Designing a nanobody against an EthD domain protein

The surface this nanobody covers, on a bacterial EthD domain-containing protein, is mostly helical and rich in methionine, leucine and isoleucine, with a few strand residues alongside. No binder here was made or tested, and all structures and binding effects are computed.

Target: MIKLIMCLHRRADITREAFQDYWQNSHGPFFMKNAAVMRTQKYVQSHTLSSPLNESMRQSRSMAEEFDGVAEVWFESENDLMEAMGSTEMAELGPKLIEDENNFIDHSRSCAFLVEEIEF

Starting nanobody: QVQLVESGGRLVQTGGSLRLSCAASGDLSSIDLFGWFRQAPGKEREFVAAISVRSGSTYYADSVAGRFTISRDNAKNTVALQMNSLKPEDTAIYYCAAMEILSPIVAYVYWGQGTQVTVSS

Computed backbone of the complex, before any changes:
């Protein structure tokens, strides 16, 4: 089991609330409708809270700006991810997924990476 | 605008070895990975192996790990698949792929024409 982490910043022309609303109510259902094509085992959205603690935590250690949210996508293996990326179904889905992401995500300020989970 | 031409597919005996080659040409500047996929009759196309253009890191499907080796000659823009200890289950059309990563789970894939590998007992 591997996980894709996507740390997301919103487009400059929308609020965090608009970003989170689109993500939850438009992008999320679209993503889940197509979960099998992407070989997704689990999908979780972590929505950044409007909490005064966020500013305090950032200032206490001179941290970088928080993201507007974090997406987590689980795959059984990198093999499954490679097969999904090379599939006929993904060739048709992929452009639509990218277009939908462009509706609310600023990719130039976002990042993504694969991880292995270690539980304590 | 990416052209991929496979060669080397033929009939071999079980336990034998075979080397496939893929010549890549055209504008390769956006290609992130080269790879091999295969498709047996009546089955879906499946992943075999990939190599990163930037790092040279390799990755293999579990079914071929330890038996197949992907390599790349950067000077000649060729990608090779060395296949050892071949089994009848390896019988398929093998496709070279050049992959441009567009997002974390989306790639644009350029395909070659395929080369037939047949493994007989």
């Amino acid at each position: 089991m591997i996980k894709l982490i996507m740390c997301l910043h919103r487009r400059a022309d929308i609020t965090r609330e608009a970003f989170q609303d689109y993500w939850q109510n438009s992008h999320g259902p679209f993503f889940m409708k197509n979960a099998a094509v992407m070989r997704t085992q689990k999908y979780v959205q972590s929505h950044t809270l409007s909490s005064p603690l966020n500013e305090s935590m950032r200032q206490s250690r001179s941290m970088a700006e928080e993201f507007d949210g974090v997406a987590e996508v689980w795959f059984e293996s990198e093999n499954d991810l490679m097969e999904a990326m090379g599939s006929t179904e993904m060739a048709e889905l992929g452009p639509k997924l990218i277009e939908d992401e462009n509706n609310f995500i600023d990719h130039s300020r976002s990042c993504a990476f694969l991880v292995e989970e270690i539980e304590f | 605008q990416v052209q991929l031409v496979e060669s080397g597919g033929r009939l071999v005996q079980t336990g034998g070895s075979l080397r496939l080659s893929c010549a890549a040409s055209g504008d390769l500047s956006s290609i992130d990975l080269f790879g091999w996929f295969r498709q047996a009759p009546g089955k879906e196309r499946e992943f075999v192996a990939a190599i990163s253009v930037r790092s040279g890191s390799t990755y293999y499907a579990d079914s071929v790990a330890g038996r197949f080796t992907i390599s790349r000659d950067n000077a000649k823009n060729t990608v090779a698949l060395q296949m050892n200890s071949l089994k009848p289950e390896d019988t398929a059309i093998y496709y070279c792929a050049a992959m441009e990563i567009l997002s974390p789970i989306v790639a644009y894939v350029y395909w070659g024409q395929g080369t037939q590998v047949t493994v007989s007992s």

Numbering runs sequentially along each chain, without an antibody scheme. At the start, the binder's CDR3 loop reaches across the target's Leu4, Phe75, Met85 and Ile98, while its framework lies against target residues 79 to 86. Each design mutates the best design so far and is compared with it.

The first design changes Leu102 to Arg and Ile105 to Leu, both in CDR3. Leu102 rests against the target's Ile98, and Ile105 sits among its Met38, Phe75, Leu81, Met90 and Leu97. Is predicted binding stronger or weaker?

Prediction: Stronger, and both mutations are kept. Arg102 only grazes Ile98, while Leu105 meets the target's Leu4, Phe31 and Phe75. Leucine may suit this greasy pocket, though neither mutation is tried alone.

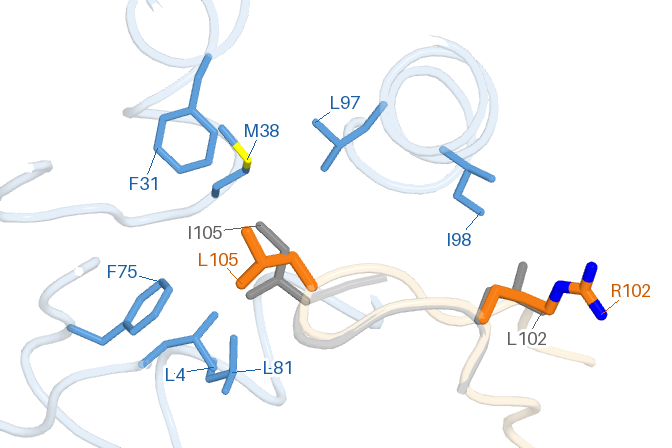
Ile105 to Leu and Leu102 to Arg near target Phe31, Phe75 and Ile98, with old side chains gray, new ones orange and target residues blue. These views use one predicted model apiece and draw its polar contacts as dashes; only those that persist from model to model count as bonds in the text.

Next come Leu105 to Glu, in that pocket, and Val106 to Gln, where valine touches the target's Gly94, Leu97 and Ile98. Which binds more tightly in the model, this variant or the best design so far?

Prediction: The best design so far, by a wide margin. The variant has no reliable placement on the target. Burying polar groups among hydrophobic residues is probably costly.

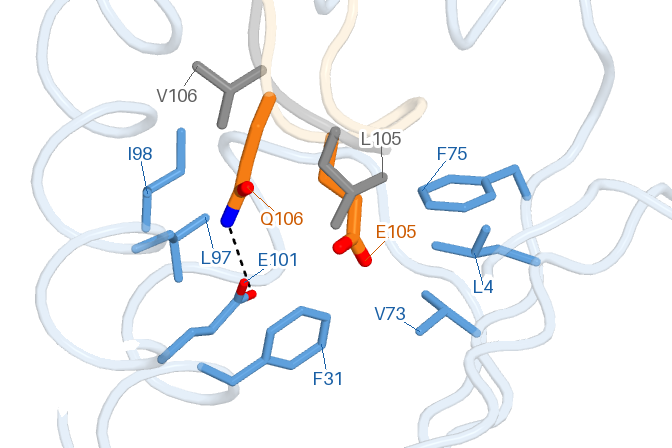
Leu105 to Glu and Val106 to Gln near target Phe31, Phe75 and Ile98.

Elsewhere in CDR3, Met99 touches the target's Met82, and Tyr108 brushes its Ile98. Does changing Met99 to Phe and Tyr108 to Thr reduce the expected affinity?

Prediction: No, it seems to rise, and both are carried forward. Phe99 spans the target's Met82 and Met85, while Thr108 makes no lasting contact. The binder's Phe37 shifts onto Met82 and Glu83. Aromatic rings pair well with methionine, which may contribute.

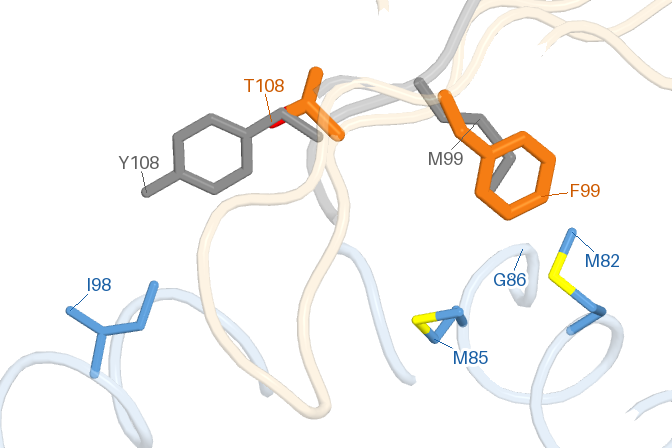
Met99 to Phe and Tyr108 to Thr near target Met82, Met85 and Ile98.

Phe99 to Leu replaces the ring lying across those two methionines. Is computed binding stronger or weaker?

Prediction: Weaker, so Phe99 stays. Leu99 loses Met85 and hardly reaches Met82, suggesting that this position needs reach as well as hydrophobicity.

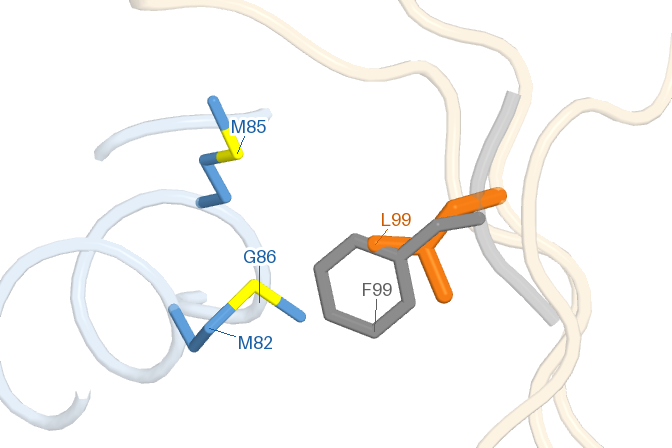
Phe99 to Leu near target Met82 and Met85.

Phe99 to Gln alters the same site, alongside Pro104 to Leu, where proline contacts the target's strand residues Leu4 and Ala112. Which is expected to bind more tightly, the variant or the best design so far?

Prediction: The best design so far, by far. The variant's position on the target is uncertain. Losing either the aromatic contact or proline's hold on the loop's shape could be responsible.

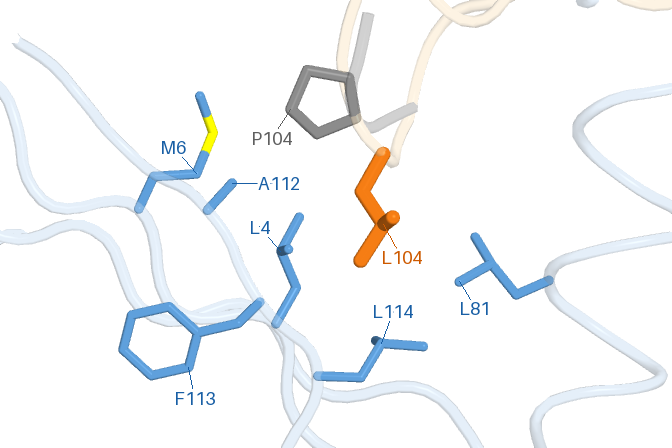
Pro104 to Leu near target Leu4, Met6 and Ala112.

In CDR2, Tyr59 has by now no consistent target contact. Does Tyr59 to Leu lower the modelled affinity?

Prediction: No, it appears to increase, and Leu59 is kept. It lies against the target's Glu78, perhaps fitting the carbon stretch of that side chain. The gain comes even though the binder's Glu46 moves near the like-charged target Glu83.

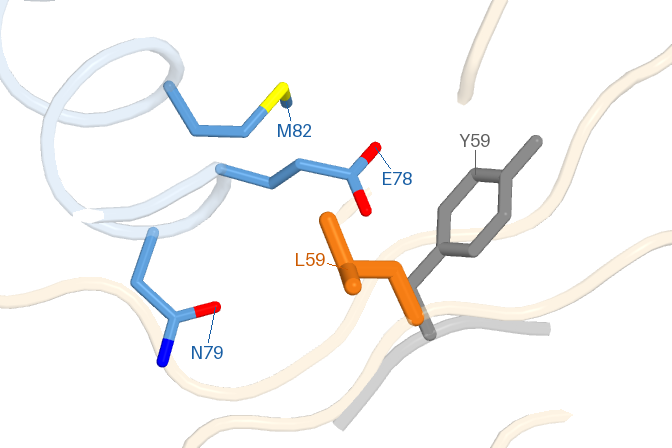
Tyr59 to Leu near target Glu78, Asn79 and Met82.

Phe99 to Met and Leu105 to Ile restore two starting residues. Phe99 covers the target's Met82 and Met85, and Leu105 touches its Leu4, Phe31, Phe75 and Leu97. Stronger or weaker predicted binding?

Prediction: Neither; it is about equal, and nothing is adopted. Met99 retains Met82, while Ile105 finds Met38, Phe75, Leu81 and Leu97. These hydrophobic pairs look interchangeable, which cautions against crediting the earlier gains to Phe99 or Leu105 alone.

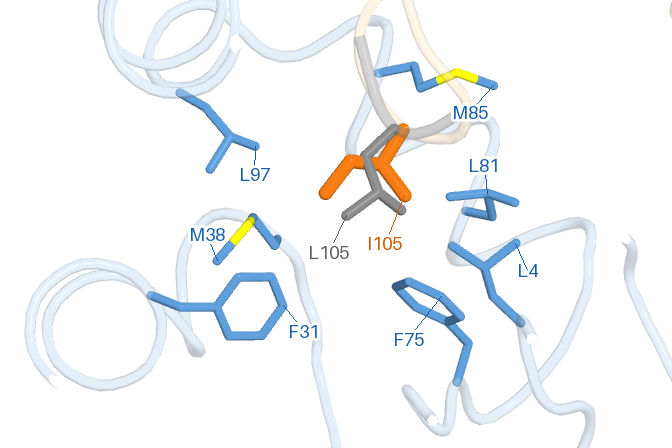
Leu105 to Ile near target Phe31, Met38, Phe75 and Leu81.

Ser103 to Thr adds a methyl group to a CDR3 residue touching the target's Ile98. Does the model favor the variant or the best design so far?

Prediction: They look equivalent, so serine stays. Thr103 keeps the same contact, and the methyl apparently adds little.

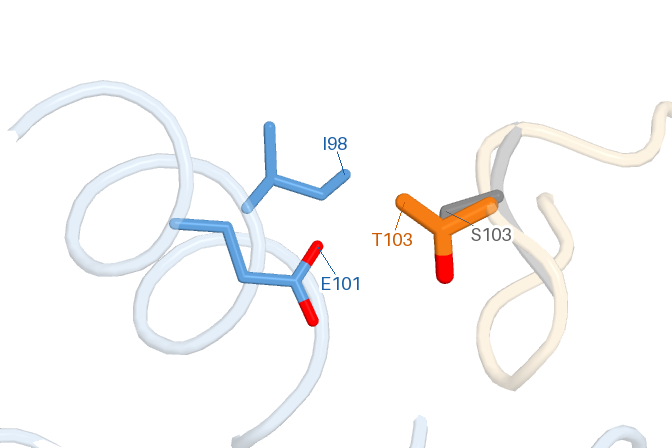
Ser103 to Thr near target Ile98 and Glu101.

Leu59 to Arg and Val106 to Glu put charges where leucine meets the target's Glu78 and valine meets its Gly94 and Ile98. Does expected affinity fall?

Prediction: Yes, sharply, and the pair is discarded. Arg59 forms a salt bridge with Glu78, but Glu106 loses Ile98, and the binder's Phe99 loses Met85. The salt bridge may not repay the lost hydrophobic contact.

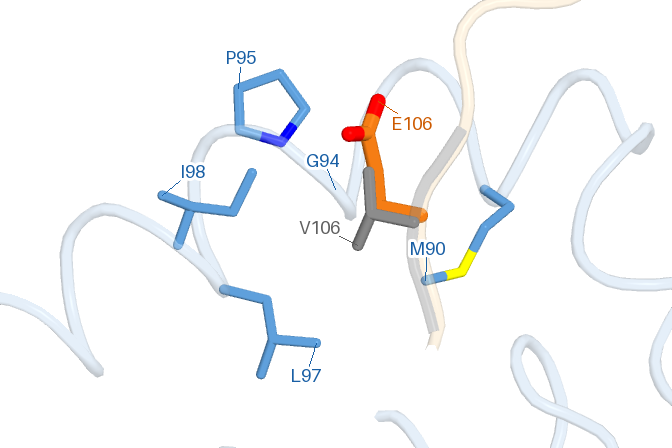
Val106 to Glu near target Gly94, Leu97 and Ile98.

Ser103 to Lys and Val106 to Ile enlarge two residues that both touch the target's Ile98. Is modelled binding stronger or weaker?

Prediction: Much weaker, so neither is kept. Lys103 hydrogen-bonds to the target's Asn102 and His107, and Ile106 adds Leu97. However, the binder's Leu105 loses Phe31 and Leu97, so the extra bulk may unseat the loop.

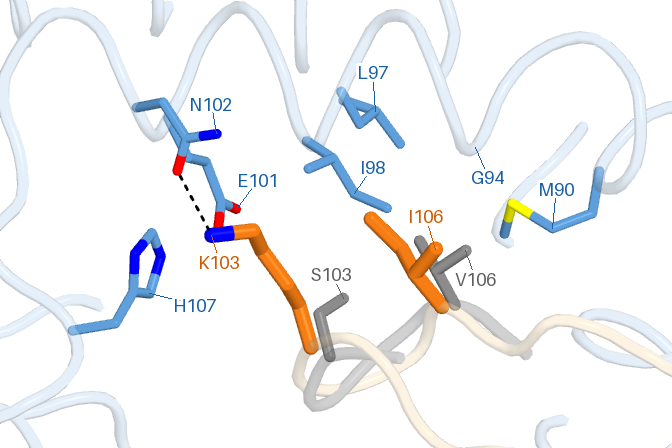
Val106 to Ile and Ser103 to Lys near target Ile98, Asn102 and His107.

Leu33 to Phe changes a CDR1 contact with the target's Met82, and Arg102 to Lys changes a glancing one with its Ile98. Which should bind more tightly, the variant or the best design so far?

Prediction: Neither, and the design is unchanged. Phe33 has no persistent contact, and Lys102 still skims Ile98. Both positions seem peripheral.

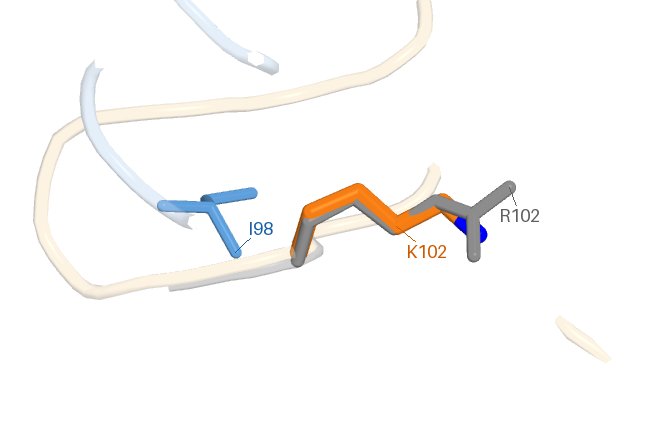
Arg102 to Lys near target Ile98.

Leu59 to Val and Phe99 to Ile put smaller side chains at the contacts with the target's Glu78 and its Met82 and Met85, respectively. Is computed affinity reduced?

Prediction: Yes, greatly, and both are dropped. Val59 still meets Glu78, but Ile99 loses Met85 and scarcely touches Met82. The resemblance to Leu99 points to position 99, though valine may share the blame.

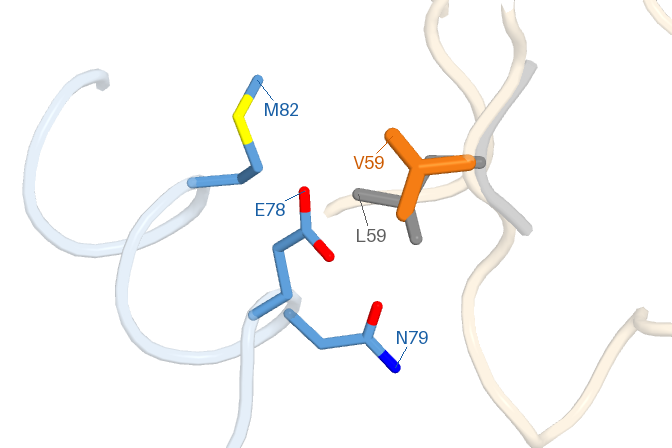
Leu59 to Val near target Glu78, Asn79 and Met82.

Ile101 to Val trims a CDR3 side chain resting on the target's Met85. Does predicted binding get stronger or weaker?

Prediction: It holds about level, and isoleucine remains. Val101 still reaches Met85, although the binder's Ala107 no longer does. The missing methyl seems dispensable.

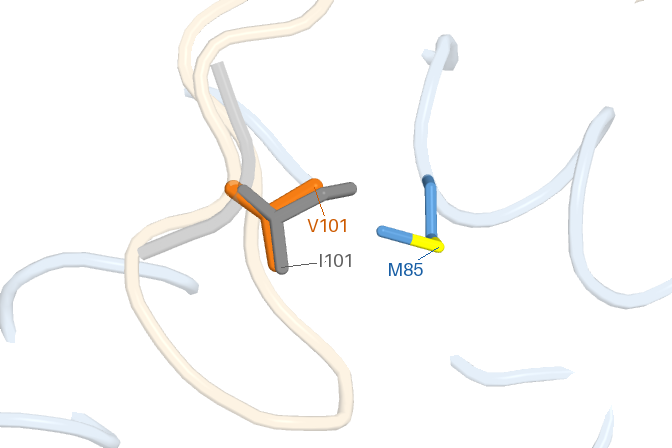
Ile101 to Val near target Met85.

Ile101 to Leu revisits that Met85 contact, together with Ser57 to Arg at a CDR2 position with no regular target partner. Is the variant or the best design so far the tighter binder in the model?

Prediction: They come out alike, so neither mutation is taken. Arg57 finds no steady partner, and Leu101 only brushes Met85, again suggesting some freedom at 101.

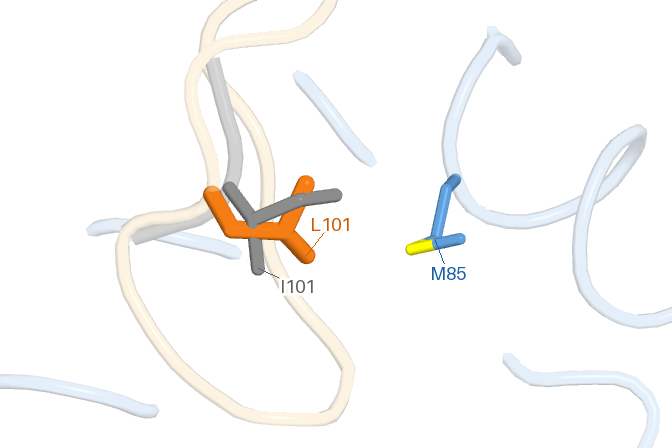
Ile101 to Leu near target Met85.

Arg102 to Lys returns at the slight contact with the target's Ile98, now with Val106 to Arg, where valine sits on its Gly94 and Ile98. Does expected affinity drop?

Prediction: Yes, steeply, and the pair is set aside. Lys102 drifts off the target, and Arg106 trades Ile98 for Pro95. Since Lys102 was tolerated earlier, the likelier cause is a long, charged residue at 106.

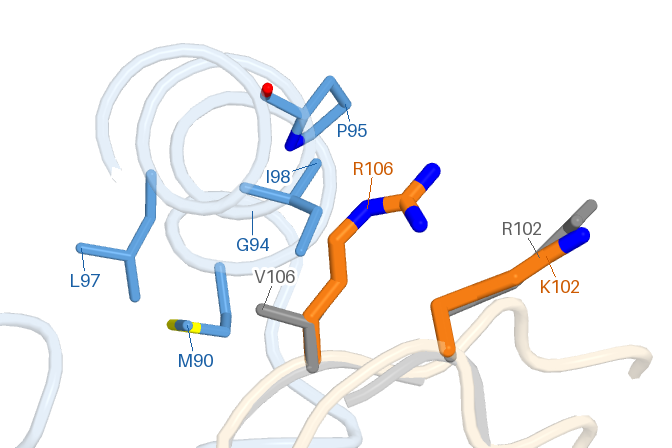
Val106 to Arg and Arg102 to Lys near target Gly94, Pro95 and Ile98.

Leu105 to Asn alters the residue in the target's Phe31 and Phe75 pocket, while Ala107 to Met enlarges a contact with its Met85. Is computed binding stronger or weaker?

Prediction: Far weaker, so both are left behind. Met107 keeps Met85, but Asn105 makes only faint contact with Leu4, Met90, Leu97 and Glu101. Leaving the pocket poorly filled is a plausible cause.

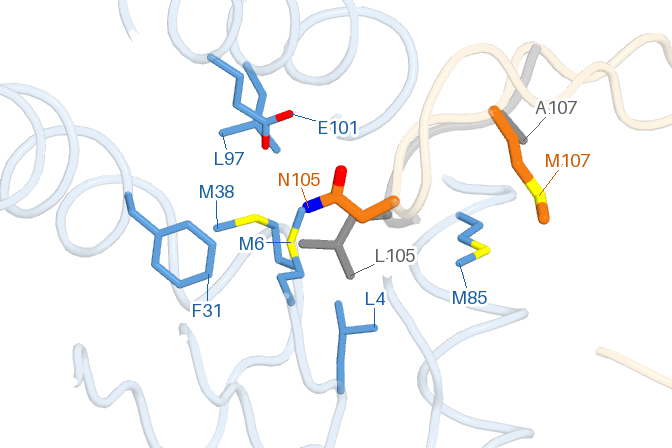
Leu105 to Asn and Ala107 to Met near target Leu4, Phe31 and Met85.

Phe99 to Gln and Leu105 to Lys change the residues on the target's methionine pair and in its pocket. Which does the model favor, the variant or the best design so far?

Prediction: The best design so far, by a long way. The variant gets no dependable binding position, probably because two hydrophobic anchors become polar at once.

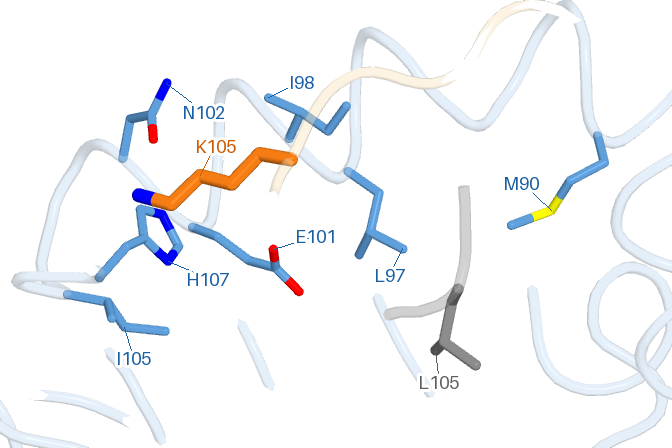
Leu105 to Lys, laid onto the earlier design's pose, near target Met90, Leu97 and Ile98.

The best design overall carries Tyr59 to Leu, Met99 to Phe, Leu102 to Arg, Ile105 to Leu and Tyr108 to Thr. It is predicted to bind far better than the start, with a confidently modelled interface.

Final nanobody: QVQLVESGGRLVQTGGSLRLSCAASGDLSSIDLFGWFRQAPGKEREFVAAISVRSGSTLYADSVAGRFTISRDNAKNTVALQMNSLKPEDTAIYYCAAFEIRSPLVATVYWGQGTQVTVSS

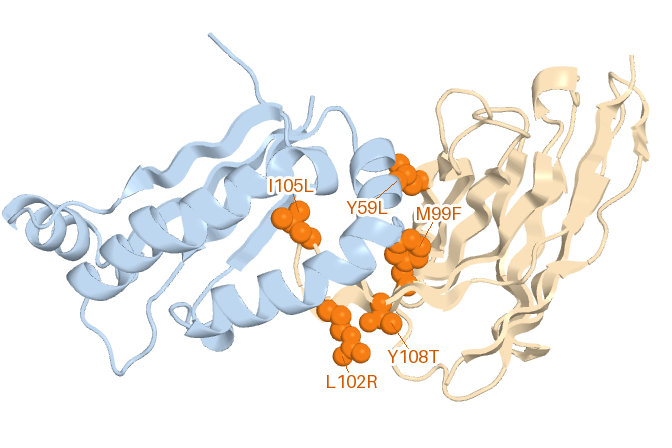
The whole final complex, with the target pale blue, the binder pale orange and side chains that differ from the start as orange spheres.

For this target, the predictions favor a closely fitted hydrophobic CDR3. Binder position 105 wants Leu or Ile in the pocket around the target's Phe75 and Leu97, and 99 wants Phe or Met against the target's Met82. Valine suits 106, beside the target's Gly94 and Ile98, and leucine improves on tyrosine at 59. The binder's Pro104 and framework Phe37 and Phe47 also carry the interface, though none is varied alone. Positions 33, 57, 101 and 102 look more forgiving, and 103 accepts Ser or Thr.

The predictions argue against polar or charged residues at 99, 105 and 106, branched aliphatic ones at 99, and enlarging 103 and 106 together, though most of that evidence comes from paired mutations. New salt bridges and hydrogen bonds do not rescue the modelled binding of designs that lose these hydrophobic contacts.